# Reshaping a nanobody interface against a DUF4362 protein

The target is a DUF4362 domain-containing protein from Bacillales: MLLGCQQENETSNPKKIYSTEDVKESDVVDRHGEISNIDIFETFIDHVRSGVKDEIRISVYTTEGDPIFHNLNYDVNKIQYTYDNSQDVYAGTGKGKESTSCSNIESRNTENGVEYYLTECTSEVGNSFYFRVSN

The starting binder is a 117-residue nanobody: QVQLAESGGGLVQPGGSLRLSCSASGGNFKYFAMGWYRQAPGKQRELVASIYPGSDTITNYADSVKGRFTISRDNVEKRVYLEMNNLKPEDTAVYYCNAFYRPRDYWGQGTQVTVSS

The two are predicted to dock like this:
């Protein structure tokens, strides 16, 4: 296999260098409070409120630079939520993907911005979703 | 019912350090969004630092404390900490521990930090 020859596809063995779990240009990205692609998140909220299917991923970076992925899939009836900390080096025995089904995504105004959270989830995994959009 | 208790406040000279601690009881601490807020006399309460549920390494800081303060959590002992270094007179305030455990916020009673010559 071609090793180190490319800034693009280099595969030396069966494992891919680029997994589907890498942070993508289409992700909502939260880098220590600096949010990219906030319009994608806002559109998702509008779609949930108007009964339109939508799916987004929010990638939140740890201070060590590992991404935590929050997948929200609104199917018109429920929001299917997946918490994925499989790339967090410090996750320990809690490493991996966990999913739950929630009825709604709600917000509250605070002094420091709008905080979003999931409600009526089938498990407490839904409490792993917490997203603040600063003023 | 979630209850929070702060400790570690006190009087310190400019340039000094303090470590605040907050213990939590009740609920499932792993799922708390934790934070430290402060309120100086005559001012509104403001966020100092916060730490997300589910991971003890996703943190946010007010601009005025970045590089000087560090928030951390211990999910086993159900505690959150605020390490405050290079303290300045403008850091003088009552510091409050906060937990968001949906749909409610919970607050401690506060601990006074005074930075004075």
């Amino acid at each position: 296999m071609l090793l180190g020859c490319q800034q693009e596809n280099e595969t030396s063995n069966p494992k891919k260098i680029y997994s589907t779990e890498d942070v993508k240009e289409s992700d909502v990205v939260d880098r220590h409070g600096e949010i990219s692609n906030i319009d994608i998140f806002e559109t998702f909220i509008d779609h949930v409120r108007s009964g339109v299917k939508d799916e987004i991923r929010i990638s939140v970076y740890t201070t060590e630079g590992d991404p935590i992925f929050h997948n929200l899939n609104y199917d018109v009836n429920k929001i299917q939520y997946t918490y994925d900390n499989s790339q967090d080096v410090y996750a320990g025995t809690g490493k991996g993907k966990e999913s739950t089904s929630c009825s709604n995504i709600e917000s509250r105004n605070t002094e420091n911005g709008v905080e979003y959270y999931l409600t009526e989830c089938t498990s407490e995994v839904g409490n792993s979703f917490y997203f603040r959009v600063s003023n | 019912q979630v209850q929070l208790a702060e400790s570690g406040g006190g009087l310190v000279q400019p340039g000094g350090s303090l470590r605040l601690s907050c213990s939590a009881s009740g609920g499932n601490f792993k799922y708390f969004a934790m934070g430290w807020y402060r309120q100086a006399p005559g001012k509104q309460r403001e966020l100092v630092a916060s730490i997300y549920p589910g991971s003890d390494t996703i943190t946010n800081y007010a601009d005025s404390v970045k590089g000087r303060f560090t928030i951390s959590r211990d999910n086993v002992e159900k505690r959150v900490y605020l390490e405050m270094n290079n303290l300045k007179p403008e850091d003088t305030a009552v510091y409050y521990c906060n937990a968001f455990y949906r749909p409610r916020d919970y607050w401690g009673q506060g601990t006074q930090v005074t930075v004075s010559s």

Numbering runs sequentially along each chain and follows no antibody scheme. Residues belong to the binder unless marked as the target's.

The site spans helices, strands and loops. CDR1 meets target E124, N127 and Y130. CDR2 stretches from target Y130 to the target segment V60 to E64, while CDR3 covers target R108, Y117 and E124. None of these binders has been made or assayed, so all structures and outcomes are computed predictions.

## Round 1: Position 31

Changing Y to V at position 31 in CDR1 makes predicted affinity far lower. The tyrosine rests against target E124 and N127, whereas the variant cannot be placed reliably on the target. A short, branched valine probably lacks the reach to cover this helical patch. The starting design remains the current lead.

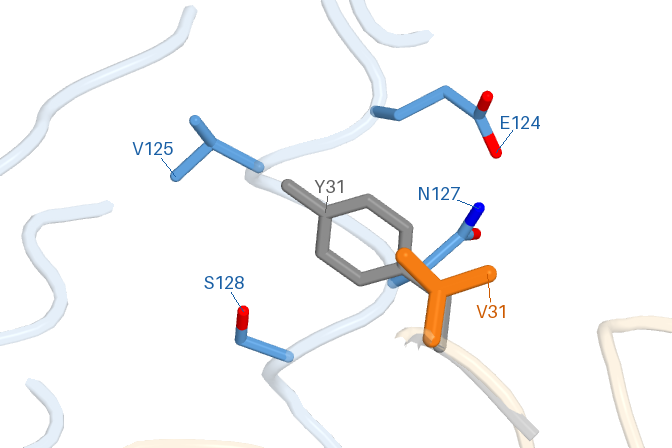
Y (gray) to V (orange) at position 31, laid onto the earlier pose, with target E124, V125, N127 and S128 in blue. These views use one predicted model apiece and draw its polar contacts as dashes; only those that persist from model to model count as bonds in the text.

## Round 2: Positions 31 and 55

Y to N at position 31, with S to M at position 55 in CDR2, ranks far lower. S55 only grazes target T62, Y83 and D88, and the variant has no dependable binding geometry. Losing the ring at 31 would fit round 1 too, but the methionine may share the blame.

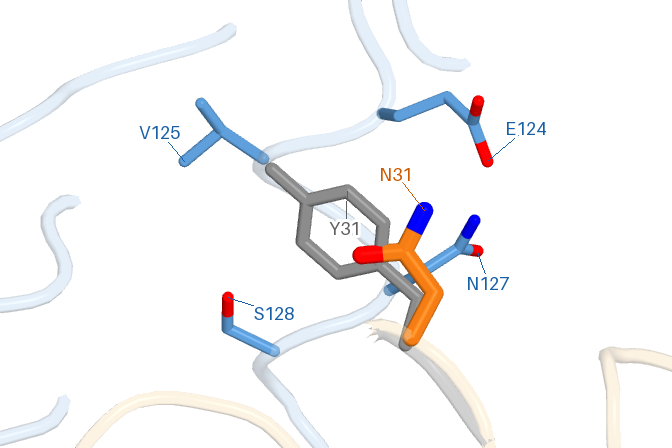
Y to N at position 31, laid onto the earlier pose beside target E124 and N127.

## Round 3: Positions 100 and 102

In CDR3, F to E at position 100 and R to Y at position 102 are together expected to hurt greatly. F100 lies against target R108, Y117 and Y130, while R102 hydrogen-bonds to target N127 and the backbone of target L118. No convincing complex emerges for the variant. Burying a carboxylate among aromatic rings could be costly, though neither change is tested alone.

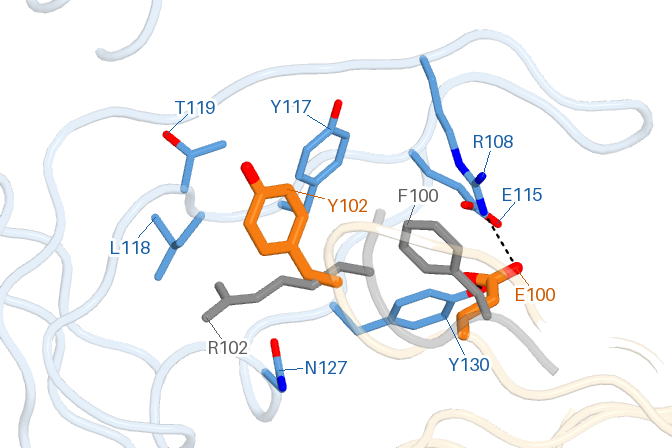
F to E at position 100 and R to Y at position 102, with target R108, Y117, L118, N127 and Y130.

## Round 4: Positions 52 and 103

The variant with Y to F at position 52 and P to N at position 103 is inferior by the score. In CDR2, F52 still meets target Y130 but loses contact with target V60 and the hydrogen bond to target D30. In CDR3, N103 gains contact with target Y117, while R102 trades its own contact there and its hydrogen bonds for a salt bridge with target E124. Removing the proline may rearrange the loop, so the loss cannot be pinned on phenylalanine.

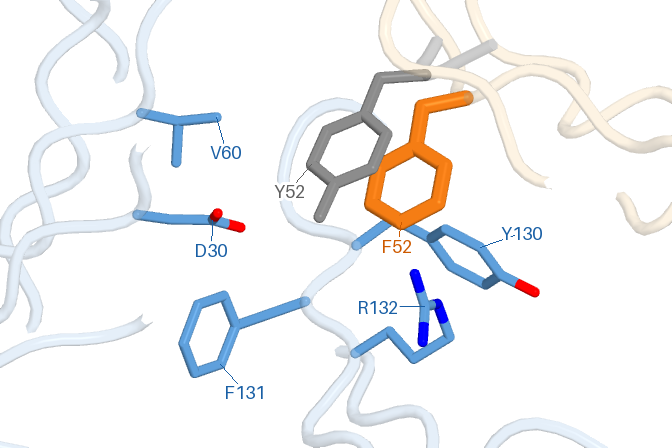
Y to F at position 52, near target D30, V60 and Y130.

## Round 5: Positions 57 and 100

With T to S at position 57 and F to L at position 100, predicted affinity is lower. In CDR2, serine retains hydrogen bonding to target T63 and E64 but gives up threonine's packing against target T62 and E64. Leucine reaches target Y130 but misses target R108 and Y117, and framework L47 leaves target N112. Either smaller side chain may cover too little surface.

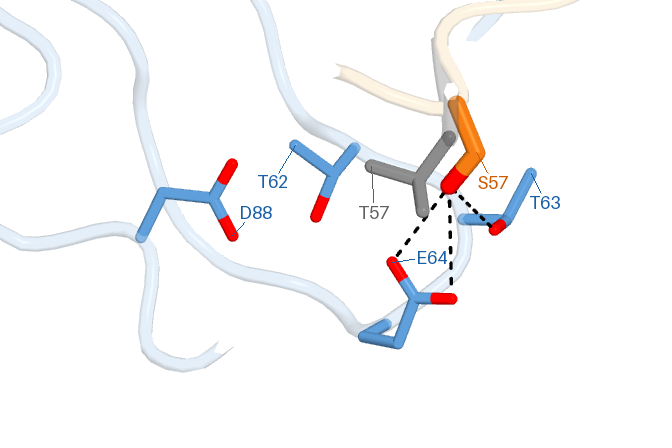
T to S at position 57, beside target T62, T63 and E64.

## Round 6: Position 101

Y to F at position 101 in CDR3 ranks far lower. The change removes only the hydroxyl of a tyrosine that hydrogen-bonds to target E124, yet the binder's placement becomes uncertain. This suggests that the bond to the carboxylate is an important anchor.

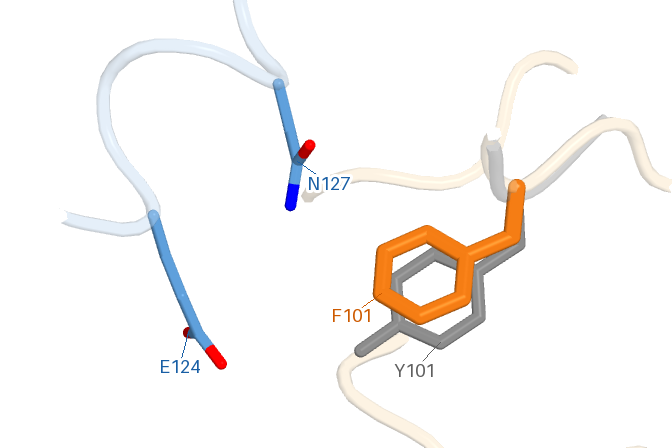
Y to F at position 101, with target E124 and N127.

## Round 7: Position 58

I to V at position 58 in CDR2 is expected to help, and the variant becomes the current lead. Valine stays against target V60 and T62 but no longer reaches target I68, while R102 gains contact with target C121. The shorter side chain may let the loop settle more comfortably, although the contacts offer no clear explanation.

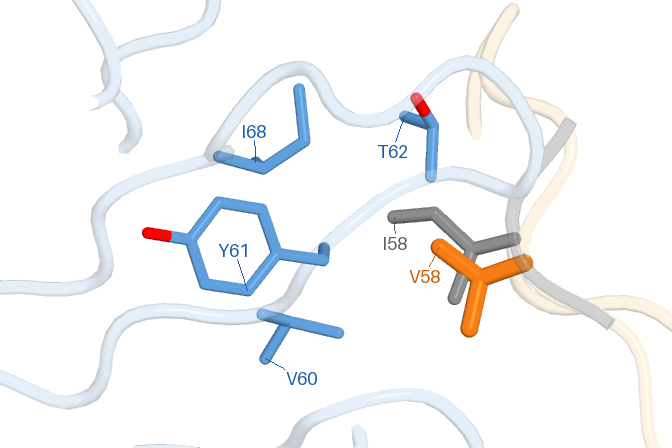
I to V at position 58, near target V60, T62 and I68.

## Round 8: Positions 52 and 100

Combining Y to S at position 52 with F to W at position 100 lowers predicted affinity. Serine scarcely reaches target Y130, where the tyrosine rests. Tryptophan keeps target R108 and Y117 but also loses target Y130, and V58 parts from target T62. Uncovering that target ring from two directions plausibly explains the decline.

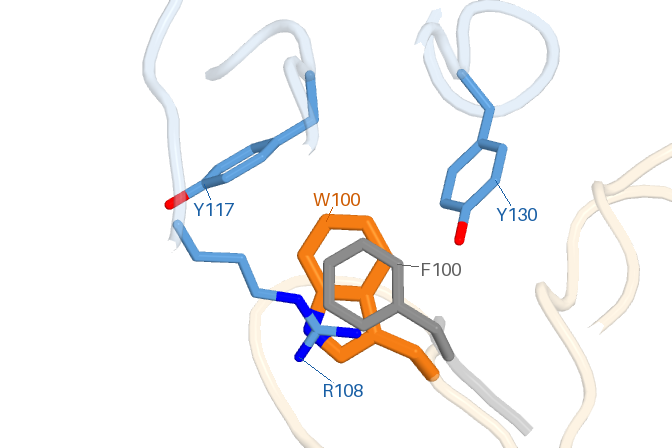
F to W at position 100, with target R108, Y117 and Y130.

## Round 9: Position 52

Y to R at position 52 is far inferior by the score. In the current lead, Y52 contacts just target Y130. Arginine keeps this contact, hydrogen-bonds to that residue's backbone, touches target V60 and forms a salt bridge with target D30. These gains do not explain the result; perhaps stripping water from the charge costs more than they repay.

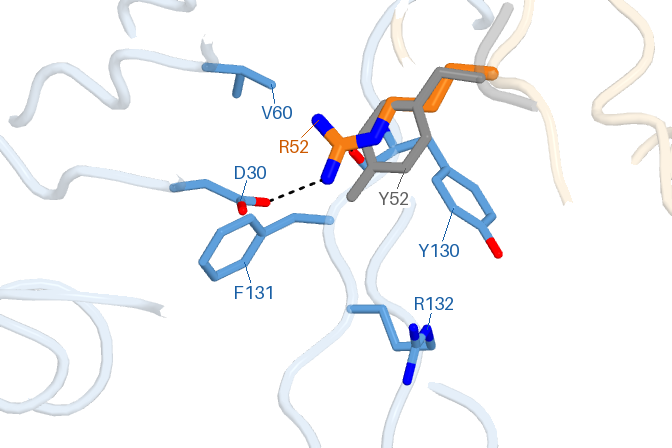
Y to R at position 52, among target D30, V60, Y130 and R132.

## Round 10: Position 101

Changing Y to K at position 101 is expected to hurt. Although its charge complements target E124, lysine makes no lasting contact, and the tyrosine's hydrogen bond disappears. Together with round 6, this suggests a need for a donor held in place by a rigid ring. Why lysine costs less than phenylalanine is unclear.

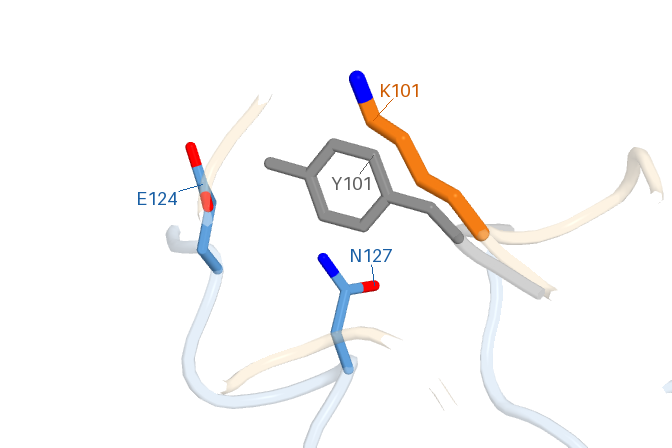
Y to K at position 101, with target E124 and N127.

## Round 11: Positions 54 and 102

G to Q at position 54 and R to A at position 102 give higher predicted affinity, and both enter the current lead. Where glycine has no stable contact, glutamine extends from CDR2 to lie against target Y83 and S128 and hydrogen-bond to target E98 and S128. Alanine surrenders arginine's bonds to target L118 and N127 and sits against target Y117, as P103 now does.

Elsewhere, N28 gains a hydrogen bond to target E124. D56 loses its contacts with target I68 and Y83 but escapes the like charge of target D88. The new bonds and reduced repulsion may outweigh the losses, but neither change can be credited alone.

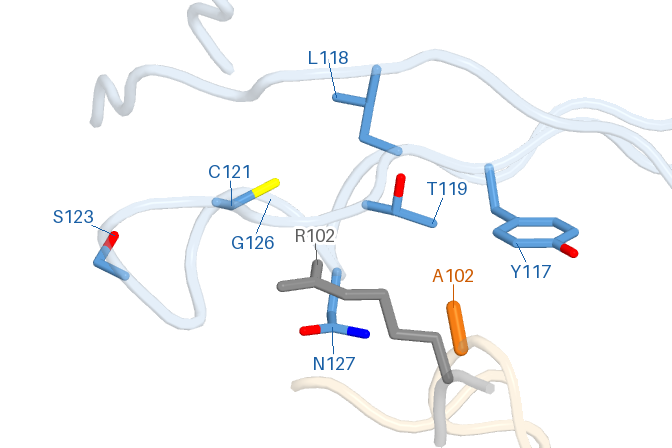
R to A at position 102, near target Y117, L118 and N127.

## Round 12: Positions 55 and 105

S to T at position 55 with D to T at position 105 ranks about level, so neither is kept. T55 firms up a glancing contact with target I68. In CDR3, the salt bridge from position 105 to target R108 becomes a hydrogen bond, and P103 leaves target Y117. Gains and losses may cancel.

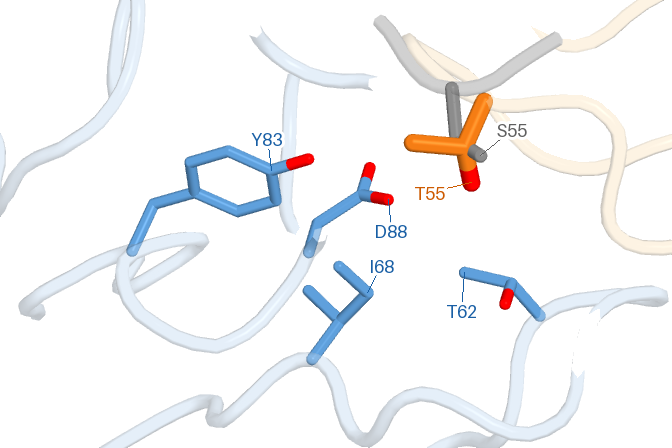
S to T at position 55, among target T62, I68, Y83 and D88.

## Round 13: Position 103

P to T at position 103 leaves predicted affinity essentially unchanged, and proline stays. Either residue lies against target Y117. R45 gains a salt bridge to target E111, and S50 and Y52 hydrogen-bond to target R132 and D30 respectively. Possibly offsetting this, Y101 loses contact with target N127, and A102 with target Y117.

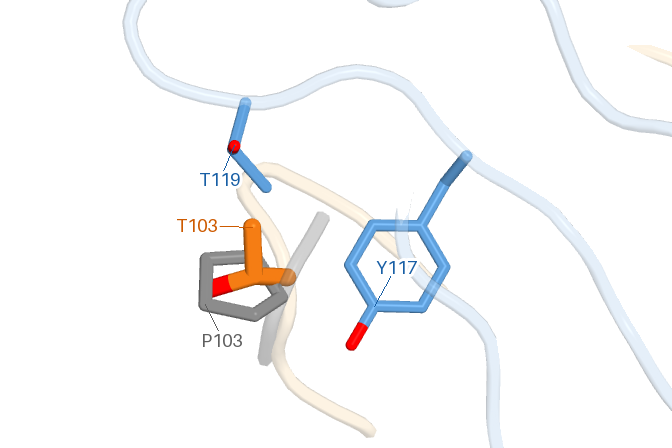
P to T at position 103, beside target Y117 and T119.

## Round 14: Position 54

Q to F at position 54 ranks lower than the current lead. The ring still touches target Y83 but cannot reproduce glutamine's hydrogen bonds to target E98 and S128. T57 also exchanges its backbone pairing with target T63 for other contacts there, and P103 leaves target Y117. Position 54 appears to suit a polar tip better than hydrophobic bulk.

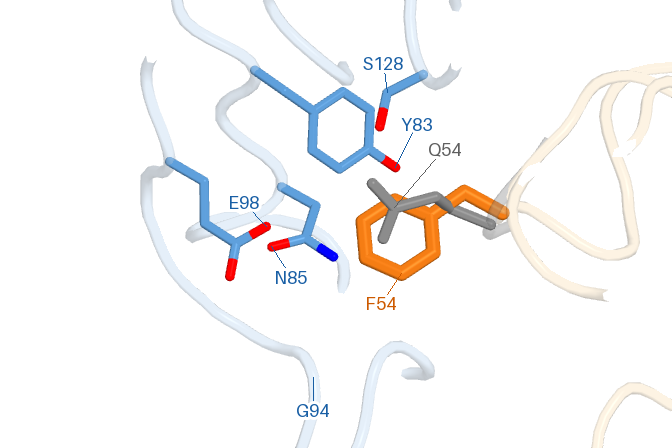
Q to F at position 54, with target Y83, E98 and S128.

## Round 15: Positions 52 and 53

After Y to R at position 52 and P to W at position 53, predicted affinity is far lower. Both original residues rest on target Y130, and the variant finds no trustworthy placement. Arginine alone is strongly disfavored in round 9, so tryptophan's contribution is unknown.

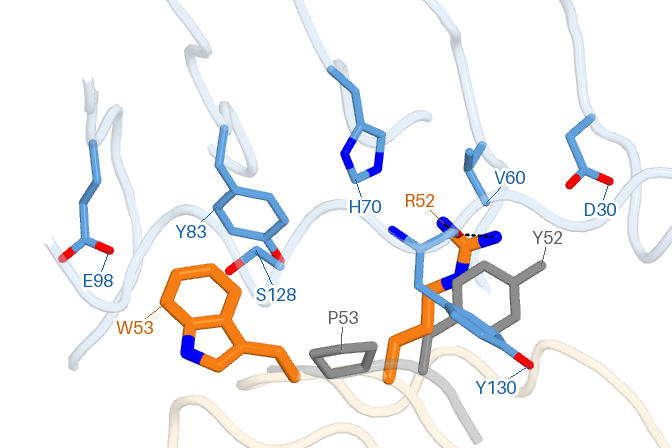
Y to R at position 52 and P to W at position 53, near target D30, V60, Y83, S128 and Y130.

## Round 16: Positions 33 and 52

A to L at position 33 in CDR1, with Y to F at position 52, is superior by the score and becomes the current lead. Both positions contact target Y130 before and after, while P53 loses that contact. Leucine and phenylalanine may form a snugger nonpolar seat for the ring. Because F52 also appears in the lower-ranked variant of round 4, its value may depend on the changes around it.

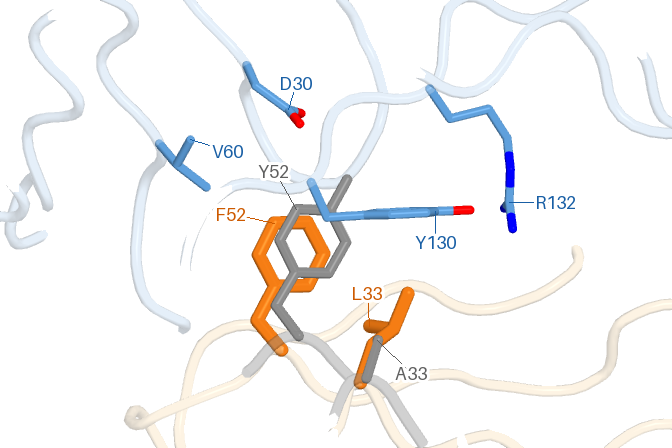
A to L at position 33 and Y to F at position 52, with target D30, V60, Y130 and R132.

## The resulting design

The best design overall comes from round 16: QVQLAESGGGLVQPGGSLRLSCSASGGNFKYFLMGWYRQAPGKQRELVASIFPQSDTVTNYADSVKGRFTISRDNVEKRVYLEMNNLKPEDTAVYYCNAFYAPRDYWGQGTQVTVSS

It carries L33, F52, Q54, V58 and A102, ranks far higher than the start, and has a confidently modelled interface.

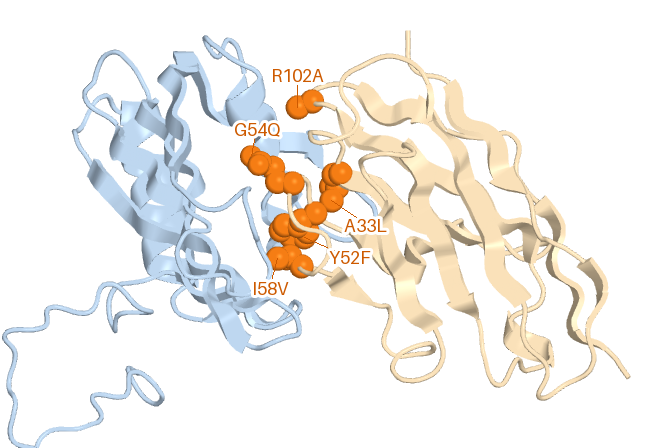
The whole final complex, with the target pale blue, the binder pale orange and side chains that differ from the start as orange spheres.

## What this target wants from a binder

The predictions favor nonpolar side chains around target Y130, supplied by L33, F52 and F100, with F100 also spanning target R108 and Y117. Beside target E124 they favor tyrosines, apparently for the broad ring at 31 and the hydroxyl at 101.

In CDR2, the preferred combination has a long, neutral hydrogen-bonding side chain at 54 for target E98 and S128, and compact, branched T57 and V58 along target T62 to E64. In CDR3, small A102 and P103 cover target Y117, and D105 pairs with target R108. Threonine appears tolerated at 103, and jointly at 55 and 105.

The predictions disfavor arginine at 52, phenylalanine at 54, and every tested replacement of Y31 or Y101. Replacements of F100 also rank lower, though each comes with a second change. Extra contacts alone do not ensure higher predicted affinity, particularly when they bring a charge up against target Y130.